# A minibinder against a nematode glucosamine 6-phosphate N-acetyltransferase

The target is glucosamine 6-phosphate N-acetyltransferase from the Onchocercidae, a family of filarial worms. The site is largely helical, with a hydrophobic patch bordered by loops and basic side chains.

Target sequence: LQNFVADCKTIFAESFLNFIHSQGLPEVPEGYHLRPLMSTDYRRGYLELLSQLTVVGDVTEEMFLRRFSLMRSTSPPSYYIIVIEHKEIKRVVASATLVLEWKFIHDTGCRGRIEDVVVDKSIRGQHFGMLLNQHLVALARYIGVYKLSLECKDELISFYKQFGFQKDEGNNFLVQKF

Starting 72-residue binder: SQEEEDAELLKEARDFLFFLERGGGDPELAREFREFFEEVKRDGSLMPRLRELFERLHQGEPFPELLREAIQ

Computed backbone of the complex, before any changes:
Amino acid sequence: LQNFVADCKTIFAESFLNFIHSQGLPEVPEGYHLRPLMSTDYRRGYLELLSQLTVVGDVTEEMFLRRFSLMRSTSPPSYYIIVIEHKEIKRVVASATLVLEWKFIHDTGCRGRIEDVVVDKSIRGQHFGMLLNQHLVALARYIGVYKLSLECKDELISFYKQFGFQKDEGNNFLVQKF
Amino acid sequence: SQEEEDAELLKEARDFLFFLERGGGDPELAREFREFFEEVKRDGSLMPRLRELFERLHQGEPFPELLREAIQ
């Protein structure tokens, strides 16, 4: 019975967040906990939350755990998925991802991408998107990425500018869907 | 099991060292932790010190003081 608790793992070390949070990031509202994604978040509604953003499909808990394990096993750690958990109902209600890409350019540097930003529709407008981005930008800055990028709809450009992003004029994002 | 717990602790320590070494913070602190971590890998009897360090770090105690106590 106690092995269930012992098998709970975070996708990246919580000490990373504790370390950068102490350096002046805003407090999370009472009743909520900002933390790394946990292996047990399948049961806390993580995929249901993601389905508010895009297509998730039929993902079983085994499929989730296998992908979780692959992301967690990257060395150096390359997937920083954070969530906001509602403490009373024990559900994940917001999430965002920072992905690192290791390069030969920029003196064998690293770039970051913010992806999969989602806040549960019942709690939008309470600045949870801001908190998520503030934490991921801080992580990326500390890690020393040479560039941090994301894609967003036109109406969100002004929102992301408050974290230091700006439109990259003259460059285009092209997509091919399969 | 204790072996699985030790492996997870060593993974966390390795990842935290990477984090410290990438940061623009205190390079001497990163060097001290690297030296301590290498010592723990060579001398398994030091695992309890590493475990206590991370347990207290998770409770919010400041890392530099915790490292100093772990290396004596």
């Amino acid at each position: 019975l106690q092995n269930f608790v012992a098998d709970c793992k975070t996708i990246f070390a919580e000490s990373f967040l504790n370390f950068i949070h102490s350096q002046g990031l805003p407090e999370v509202p009472e009743g909520y906990h900002l933390r790394p994604l946990m292996s047990t978040d399948y049961r806390r509604g993580y995929l249901e939350l993601l389905s508010q953003l895009t297509v998730v499909g039929d993902v079983t808990e085994e499929m989730f755990l296998r992908r979780f394990s692959l992301m967690r096993s990257t060395s150096p750690p390359s997937y920083y998925i954070i969530v906001i958990e509602h403490k009373e109902i024990k559900r994940v209600v917001a999430s965002a991802t920072l992905v690192l890409e290791w390069k030969f350019i920029h003196d064998t540097g690293c770039r970051g991408r913010i992806e999969d930003v989602v806040v549960d529709k019942s709690i939008r407008g309470q600045h949870f998107g801001m908190l998520l981005n503030q934490h991921l930008v801080a992580l990326a800055r500390y890690i020393g990425v040479y560039k941090l990028s994301l894609e967003c709809k036109d109406e969100l450009i002004s929102f992301y500018k408050q974290f230091g992003f700006q439109k990259d004029e003259g460059n285009n994002f092209l997509v091919q869907k399969f | 099991s204790q072996e699985e717990e030790d492996a997870e602790l060593l993974k966390e320590a390795r990842d935290f060292l990477f984090f410290l070494e990438r940061g623009g913070g205190d390079p001497e602190l990163a060097r001290e932790f690297r030296e301590f971590f290498e010592e723990v890998k060579r001398d398994g009897s030091l695992m309890p010190r590493l475990r206590e360090l991370f347990e207290r770090l998770h409770q919010g105690e400041p890392f530099p003081e915790l490292l100093r106590e772990a290396i004596q």

Every structure and binding effect here is a computed prediction, however plausible, and none has been measured. Each mutant is made from, and compared with, the baseline: the best design so far. Both chains start with phenylalanine at positions 16 and 19, so ownership matters; mutations are always in the binder.

## The binder's first helix

We begin with glutamine in place of Glu8 and valine in place of Phe19. Glu8 forms salt bridges with target Lys9 and Arg72, while the binder's Phe19 lies against target Phe16, Phe19, Leu139, Tyr142 and Ile143. Predicted binding is sharply reduced, and no reliable pose emerges. Losing the charge or shrinking the hydrophobic side chain could each explain it.

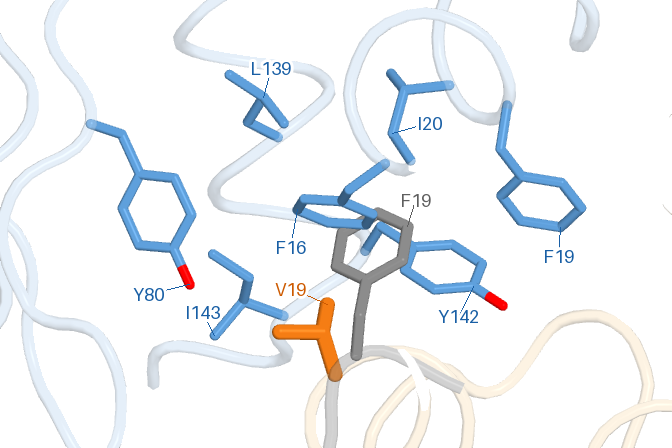
Valine (orange, new) in place of binder Phe19 (gray, old), with target residues in blue, including Phe16, Phe19, Tyr142 and Ile143. These views use one predicted model apiece and draw its polar contacts as dashes; a bond that most other predictions lack is treated as absent in the text.

The next mutant has isoleucine in place of Asp15, which rests on target Pro77, and tryptophan in place of the binder's Phe19. The calculation strongly disfavors it and cannot place the binder with confidence. Tryptophan may be too bulky for the patch, though isoleucine could share the blame.

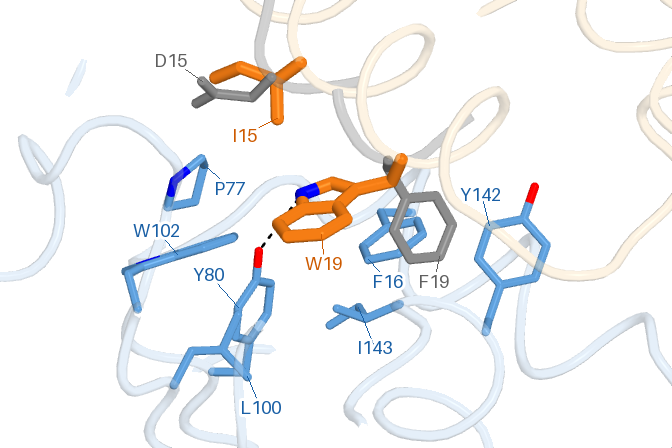
Tryptophan at binder position 19 and isoleucine at 15, with target Phe16, Pro77, Trp102 and Tyr142.

## The third and fourth helices

Now glutamine goes in place of Leu57, which touches target Ser15, and lysine in place of Phe63, which has no consistent target contact. Predicted affinity rises markedly, and this becomes the baseline. Neither new residue engages the target steadily, and the binder's Phe16 loses touch with target Ser15. The contacts do not explain the gain.

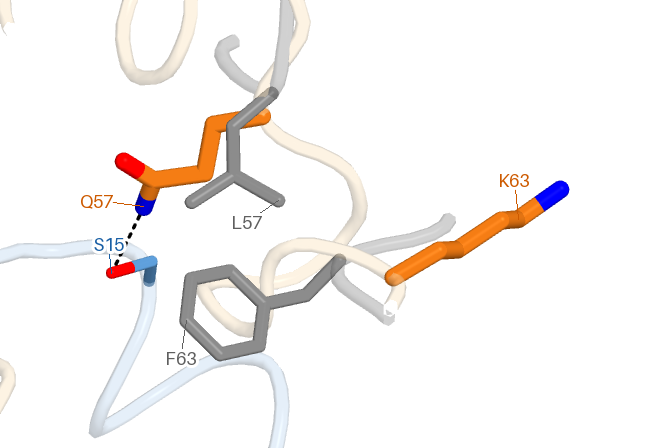
Glutamine at binder position 57 and lysine at 63, with target Ser15 and the old binder laid onto the new pose.

## The hydrophobic patch and its borders

Here we have tryptophan in place of Glu12, which has no steady contact in this baseline, and aspartate in place of Gly23, whose backbone hydrogen-bonds to that of target Tyr142. Predicted binding is improved, and both mutations are carried forward. Trp12 only grazes target Phe4, Ala13, Ser15 and Phe16; Asp23 keeps the backbone bond and adds contact with target Gly144. The pose also shifts, bringing binder Glu5 onto target Val5, and binder Glu8 and Leu9 onto target Phe4. That broader footprint may account for the gain.

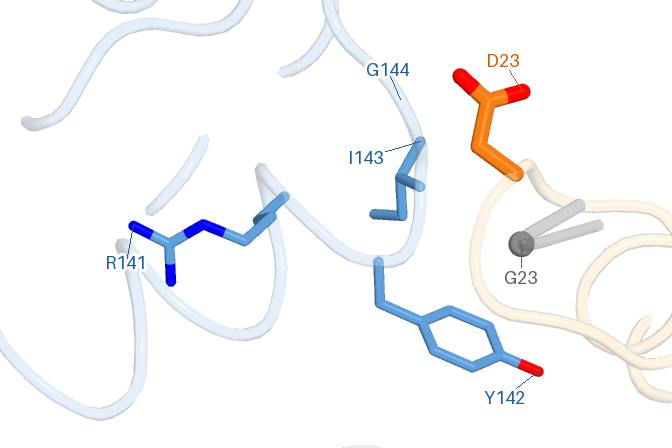
Aspartate in place of binder Gly23, with target Arg141, Tyr142, Ile143 and Gly144.

Next come leucine in place of the binder's Phe16, which meets target Phe16 and Phe19, and methionine in place of its Phe19, whose contacts in the patch now include target Tyr80 and a backbone hydrogen bond to Tyr142. The pair is predicted to weaken binding greatly. Leu16 finds no steady partner. Met19 keeps the hydrogen bond but packs only against target Phe16 and Tyr142, and binder Asp23 loses its backbone bond. Removing both rings probably leaves the patch poorly filled.

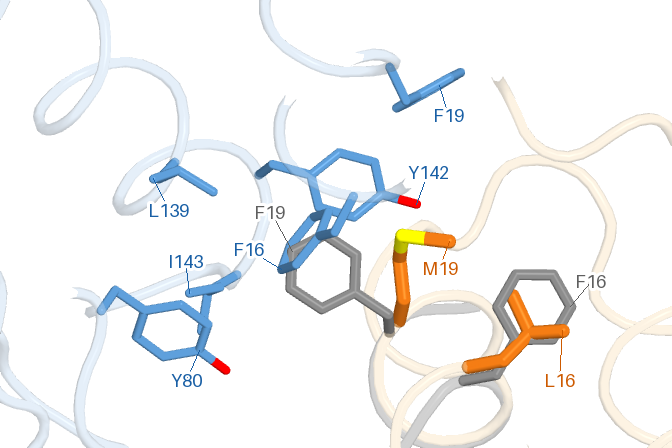
Methionine at binder position 19 and leucine at 16, with target Phe16, Phe19, Leu139 and Tyr142.

Binder Phe18 lies against target Pro76, Pro77 and Trp102. With methionine in place of Phe18 and tryptophan in place of its neighbor Phe19, predicted affinity falls steeply. There is no dependable pose to inspect. Aromatic rings stack well on proline, something methionine may not reproduce, but tryptophan at 19 is a suspect too.

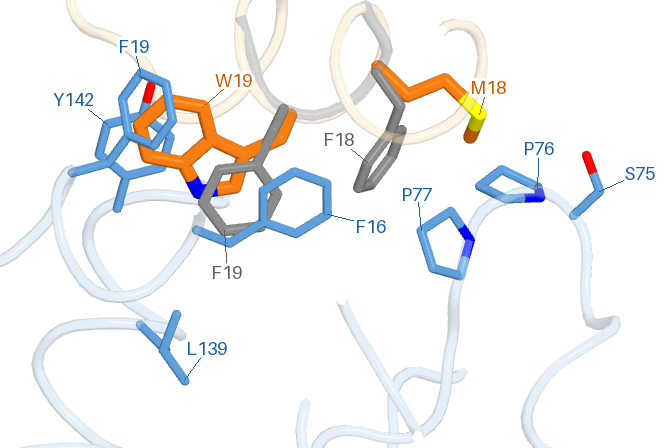
Tryptophan at binder position 19 and methionine at 18, laid onto the baseline pose, with target Pro76, Pro77, Phe19 and Tyr142.

Another mutant carries glutamine in place of Glu5, which touches target Val5, and tyrosine in place of the binder's Phe19 in the patch. It is heavily disfavored by the calculation, and its placement is uncertain. Burying tyrosine's hydroxyl among hydrophobic side chains could be costly, although the effect of Gln5 cannot be separated out.

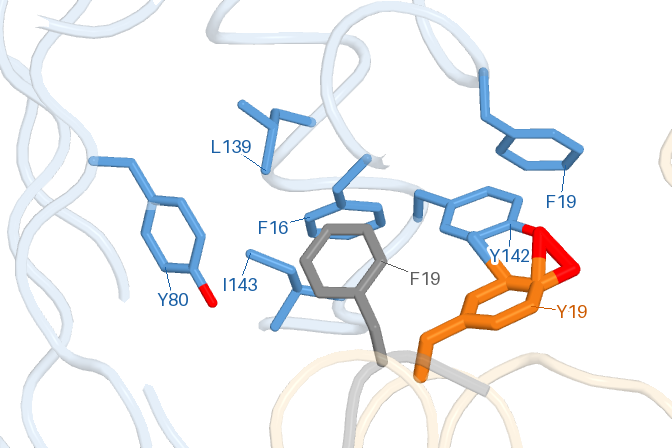
Tyrosine in place of binder Phe19, with target Phe16, Phe19, Tyr80, Leu139, Tyr142 and Ile143.

## Around the target's first helix

We now put asparagine in place of Glu8, which lies on target Phe4 and Val5 besides making its salt bridges, and leucine in place of Phe54, which also touches target Phe4. Predicted binding is much reduced, with no trustworthy pose. Asparagine is shorter and uncharged, and leucine offers less surface, so either could loosen this end of the interface.

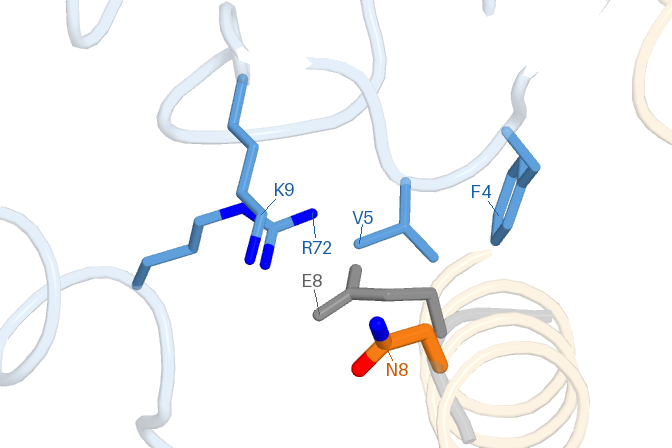
Asparagine in place of binder Glu8, laid onto the baseline pose, with target Phe4, Val5, Lys9 and Arg72.

## Facing target Phe16 and Phe19

The following mutant has leucine in place of the binder's Phe16, which contacts both these target rings, and phenylalanine in place of Lys63, which has no steady contact. This is predicted to strengthen binding and becomes the baseline. Leu16 holds both rings, and the restored Phe63 now reaches target Phe19. Binder Gln57 gains contact with target Ser15, while binder His58 leaves that serine and Pro62 leaves target Asn18. Leucine thus seems acceptable at 16 in this setting, which points toward Met19 in the earlier loss, though position 63 differs too.

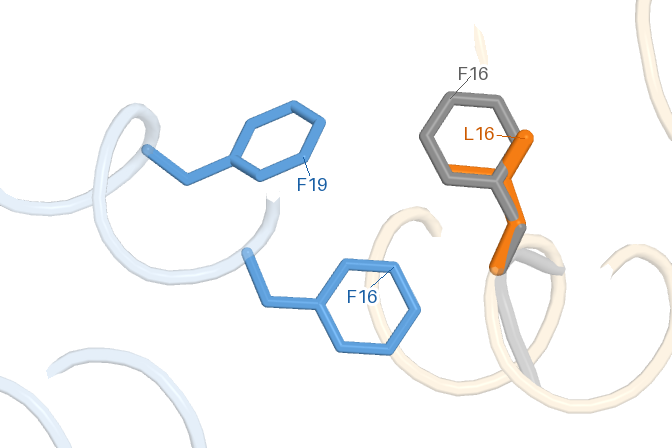
Leucine in place of binder Phe16, with target Phe16 and Phe19.

Then we try glutamine in place of Glu5, now against target Leu1 and Val5, with leucine in place of the binder's Phe19, which still spans the patch. Predicted affinity falls a long way. Gln5 has no steady contact, Leu19 retains only target Phe16 and Ile143, and binder Asp15 and Leu16 come away from target Phe16. Leucine seems unable to cover what the ring covered.

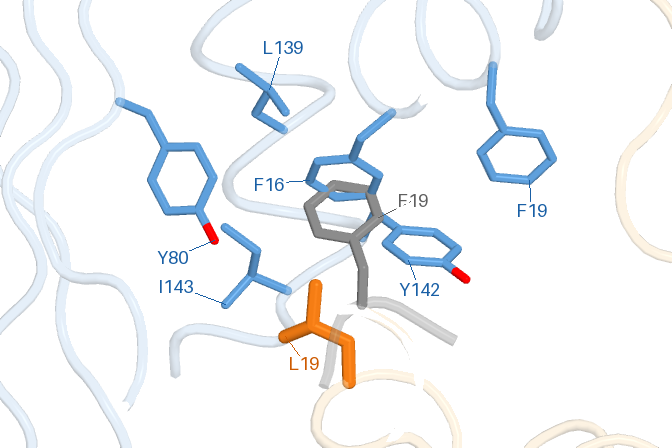
Leucine in place of binder Phe19, with target Phe16, Phe19, Leu139, Tyr142 and Ile143.

Leucine in place of the binder's Phe19 is also paired with glutamine in place of Arg14, which just brushes target Ser75. Predicted binding is reduced, though less severely. Gln14 makes no steady contact. Leu19 keeps target Phe16 and the backbone bond to Tyr142, but binder Leu16 loses both target rings. With Arg14 so peripheral, leucine is the likelier cause, and Gln5 may have deepened the previous loss.

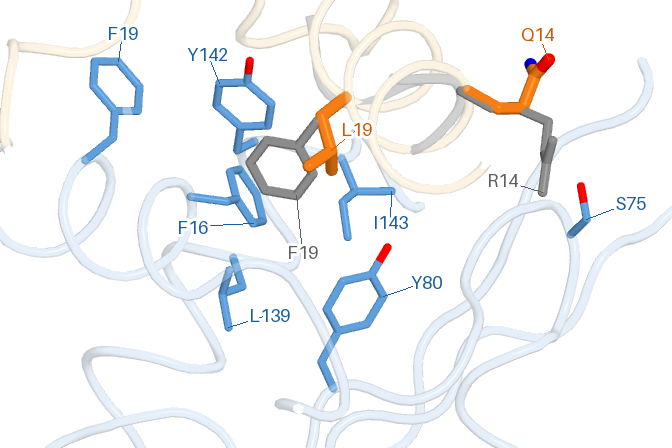
Leucine at binder position 19 and glutamine at 14, with target Phe16, Phe19, Ser75 and Tyr142.

## The target's loops and the binder's turn

This mutant has glutamate in place of Asp15, which touches target Phe16 and Pro77, and leucine in place of Gly24, whose backbone hydrogen-bonds to that of target Tyr142. The calculation strongly disfavors the combination and settles on no convincing pose. The longer acid may crowd its neighbors, or the turn after the first helix may need glycine's backbone freedom.

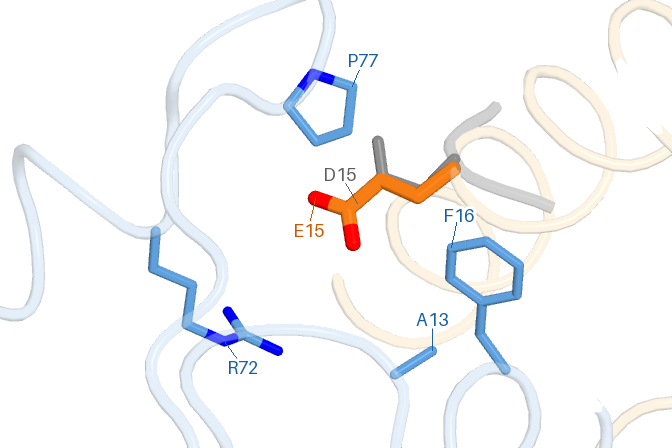
Glutamate in place of binder Asp15, with target Ala13, Phe16, Arg72 and Pro77.

Next, aspartate goes in place of both Glu8, the partner of target Phe4, Lys9 and Arg72, and Phe18, which covers target Pro76, Pro77 and Trp102. Predicted binding is greatly reduced, and the pose is unresolved. A small charged group is plausibly a poor match for that nonpolar surface, and the shorter acid at 8 may contribute.

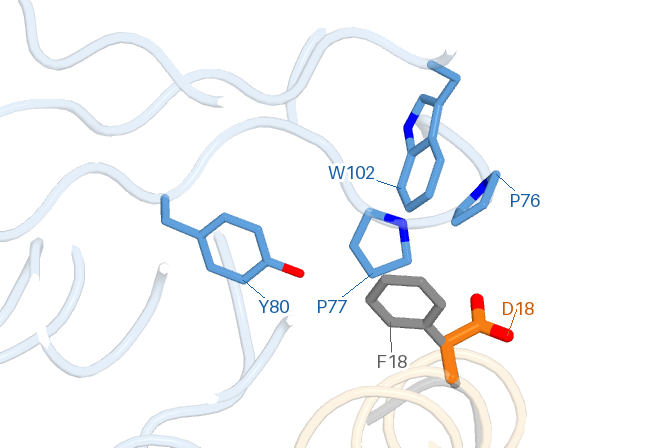
Aspartate in place of binder Phe18, laid onto the baseline pose, with target Pro76, Pro77, Tyr80 and Trp102.

Aspartate in place of Glu8 also comes with proline in place of Asp23, which bonds to the backbone of target Tyr142 and touches Gly144. Predicted affinity falls sharply. The pose shifts, and Asp8 keeps both salt bridges but loses target Phe4. Pro23 only skims target Ile143 and Gly144, without the backbone bond, and binder Leu16 and Phe19 both lose target Phe19. Proline has no amide hydrogen and restricts the backbone, so it may distort the turn.

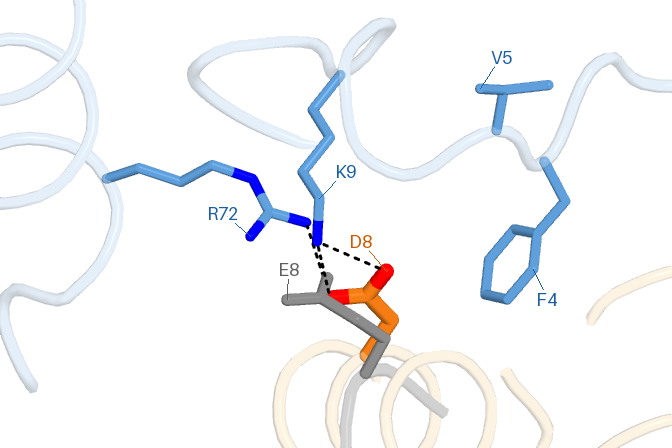
Aspartate in place of binder Glu8, with target Phe4, Val5, Lys9 and Arg72.

We also try phenylalanine in place of Leu16, which contacts target Phe16 and Phe19, and alanine in place of Gly24, backbone-bonded to target Tyr142. These are predicted to weaken binding substantially. The binder's Phe16 keeps both rings and adds target Ser15, and binder Trp12 and Arg22 gain hydrogen bonds. However, Ala24 has no steady contact, and binder Asp23 loses its backbone bond and its contact with target Gly144. Since earlier baselines accommodate phenylalanine at 16, a disturbed turn is the likelier explanation.

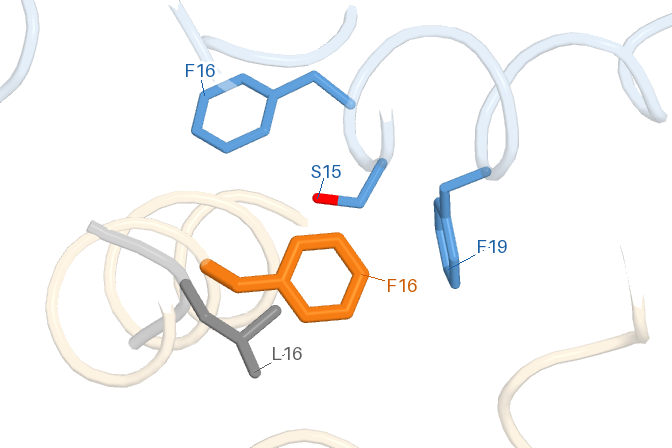
Phenylalanine in place of binder Leu16, with target Ser15, Phe16 and Phe19.

## The complex as a whole

The best design has tryptophan in place of Glu12, leucine in place of Phe16, aspartate in place of Gly23 and glutamine in place of Leu57. Its modelled interface is confident, and predicted binding is greatly improved over the start.

Final binder sequence: SQEEEDAELLKWARDLLFFLERDGGDPELAREFREFFEEVKRDGSLMPRLRELFERQHQGEPFPELLREAIQ

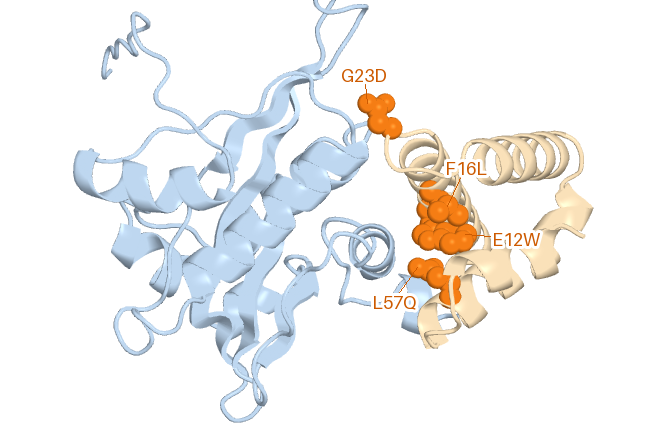
The final complex, with the target pale blue, the binder pale orange and side chains that differ from the start as orange spheres.

## What this target wants

Mutations came in pairs, so preferences at single positions remain inferences. The predictions most consistently favor phenylalanine at binder position 19, against target Phe16, Phe19, Leu139, Tyr142 and Ile143. Every mutant with valine, leucine, methionine, tyrosine or tryptophan there is disfavored. Beside it, they favor phenylalanine at 18 over the target's prolines and Trp102, and leucine at 16 with phenylalanine at 63 to cover target Phe19.

At the edges, they favor glutamate at binder position 8, long enough to touch target Phe4 while pairing with Lys9 and Arg72, and an Asp23–Gly24 turn whose backbone bonds to target Tyr142. Binder Glu5, Asp15 and Phe54 are worth keeping on thinner evidence, as is Gln57, which ends up hydrogen-bonded to target Ser15. The calculations argue against replacing the rings at 18 and 19, shortening or neutralizing Glu8, and putting proline at 23 or a side chain at 24.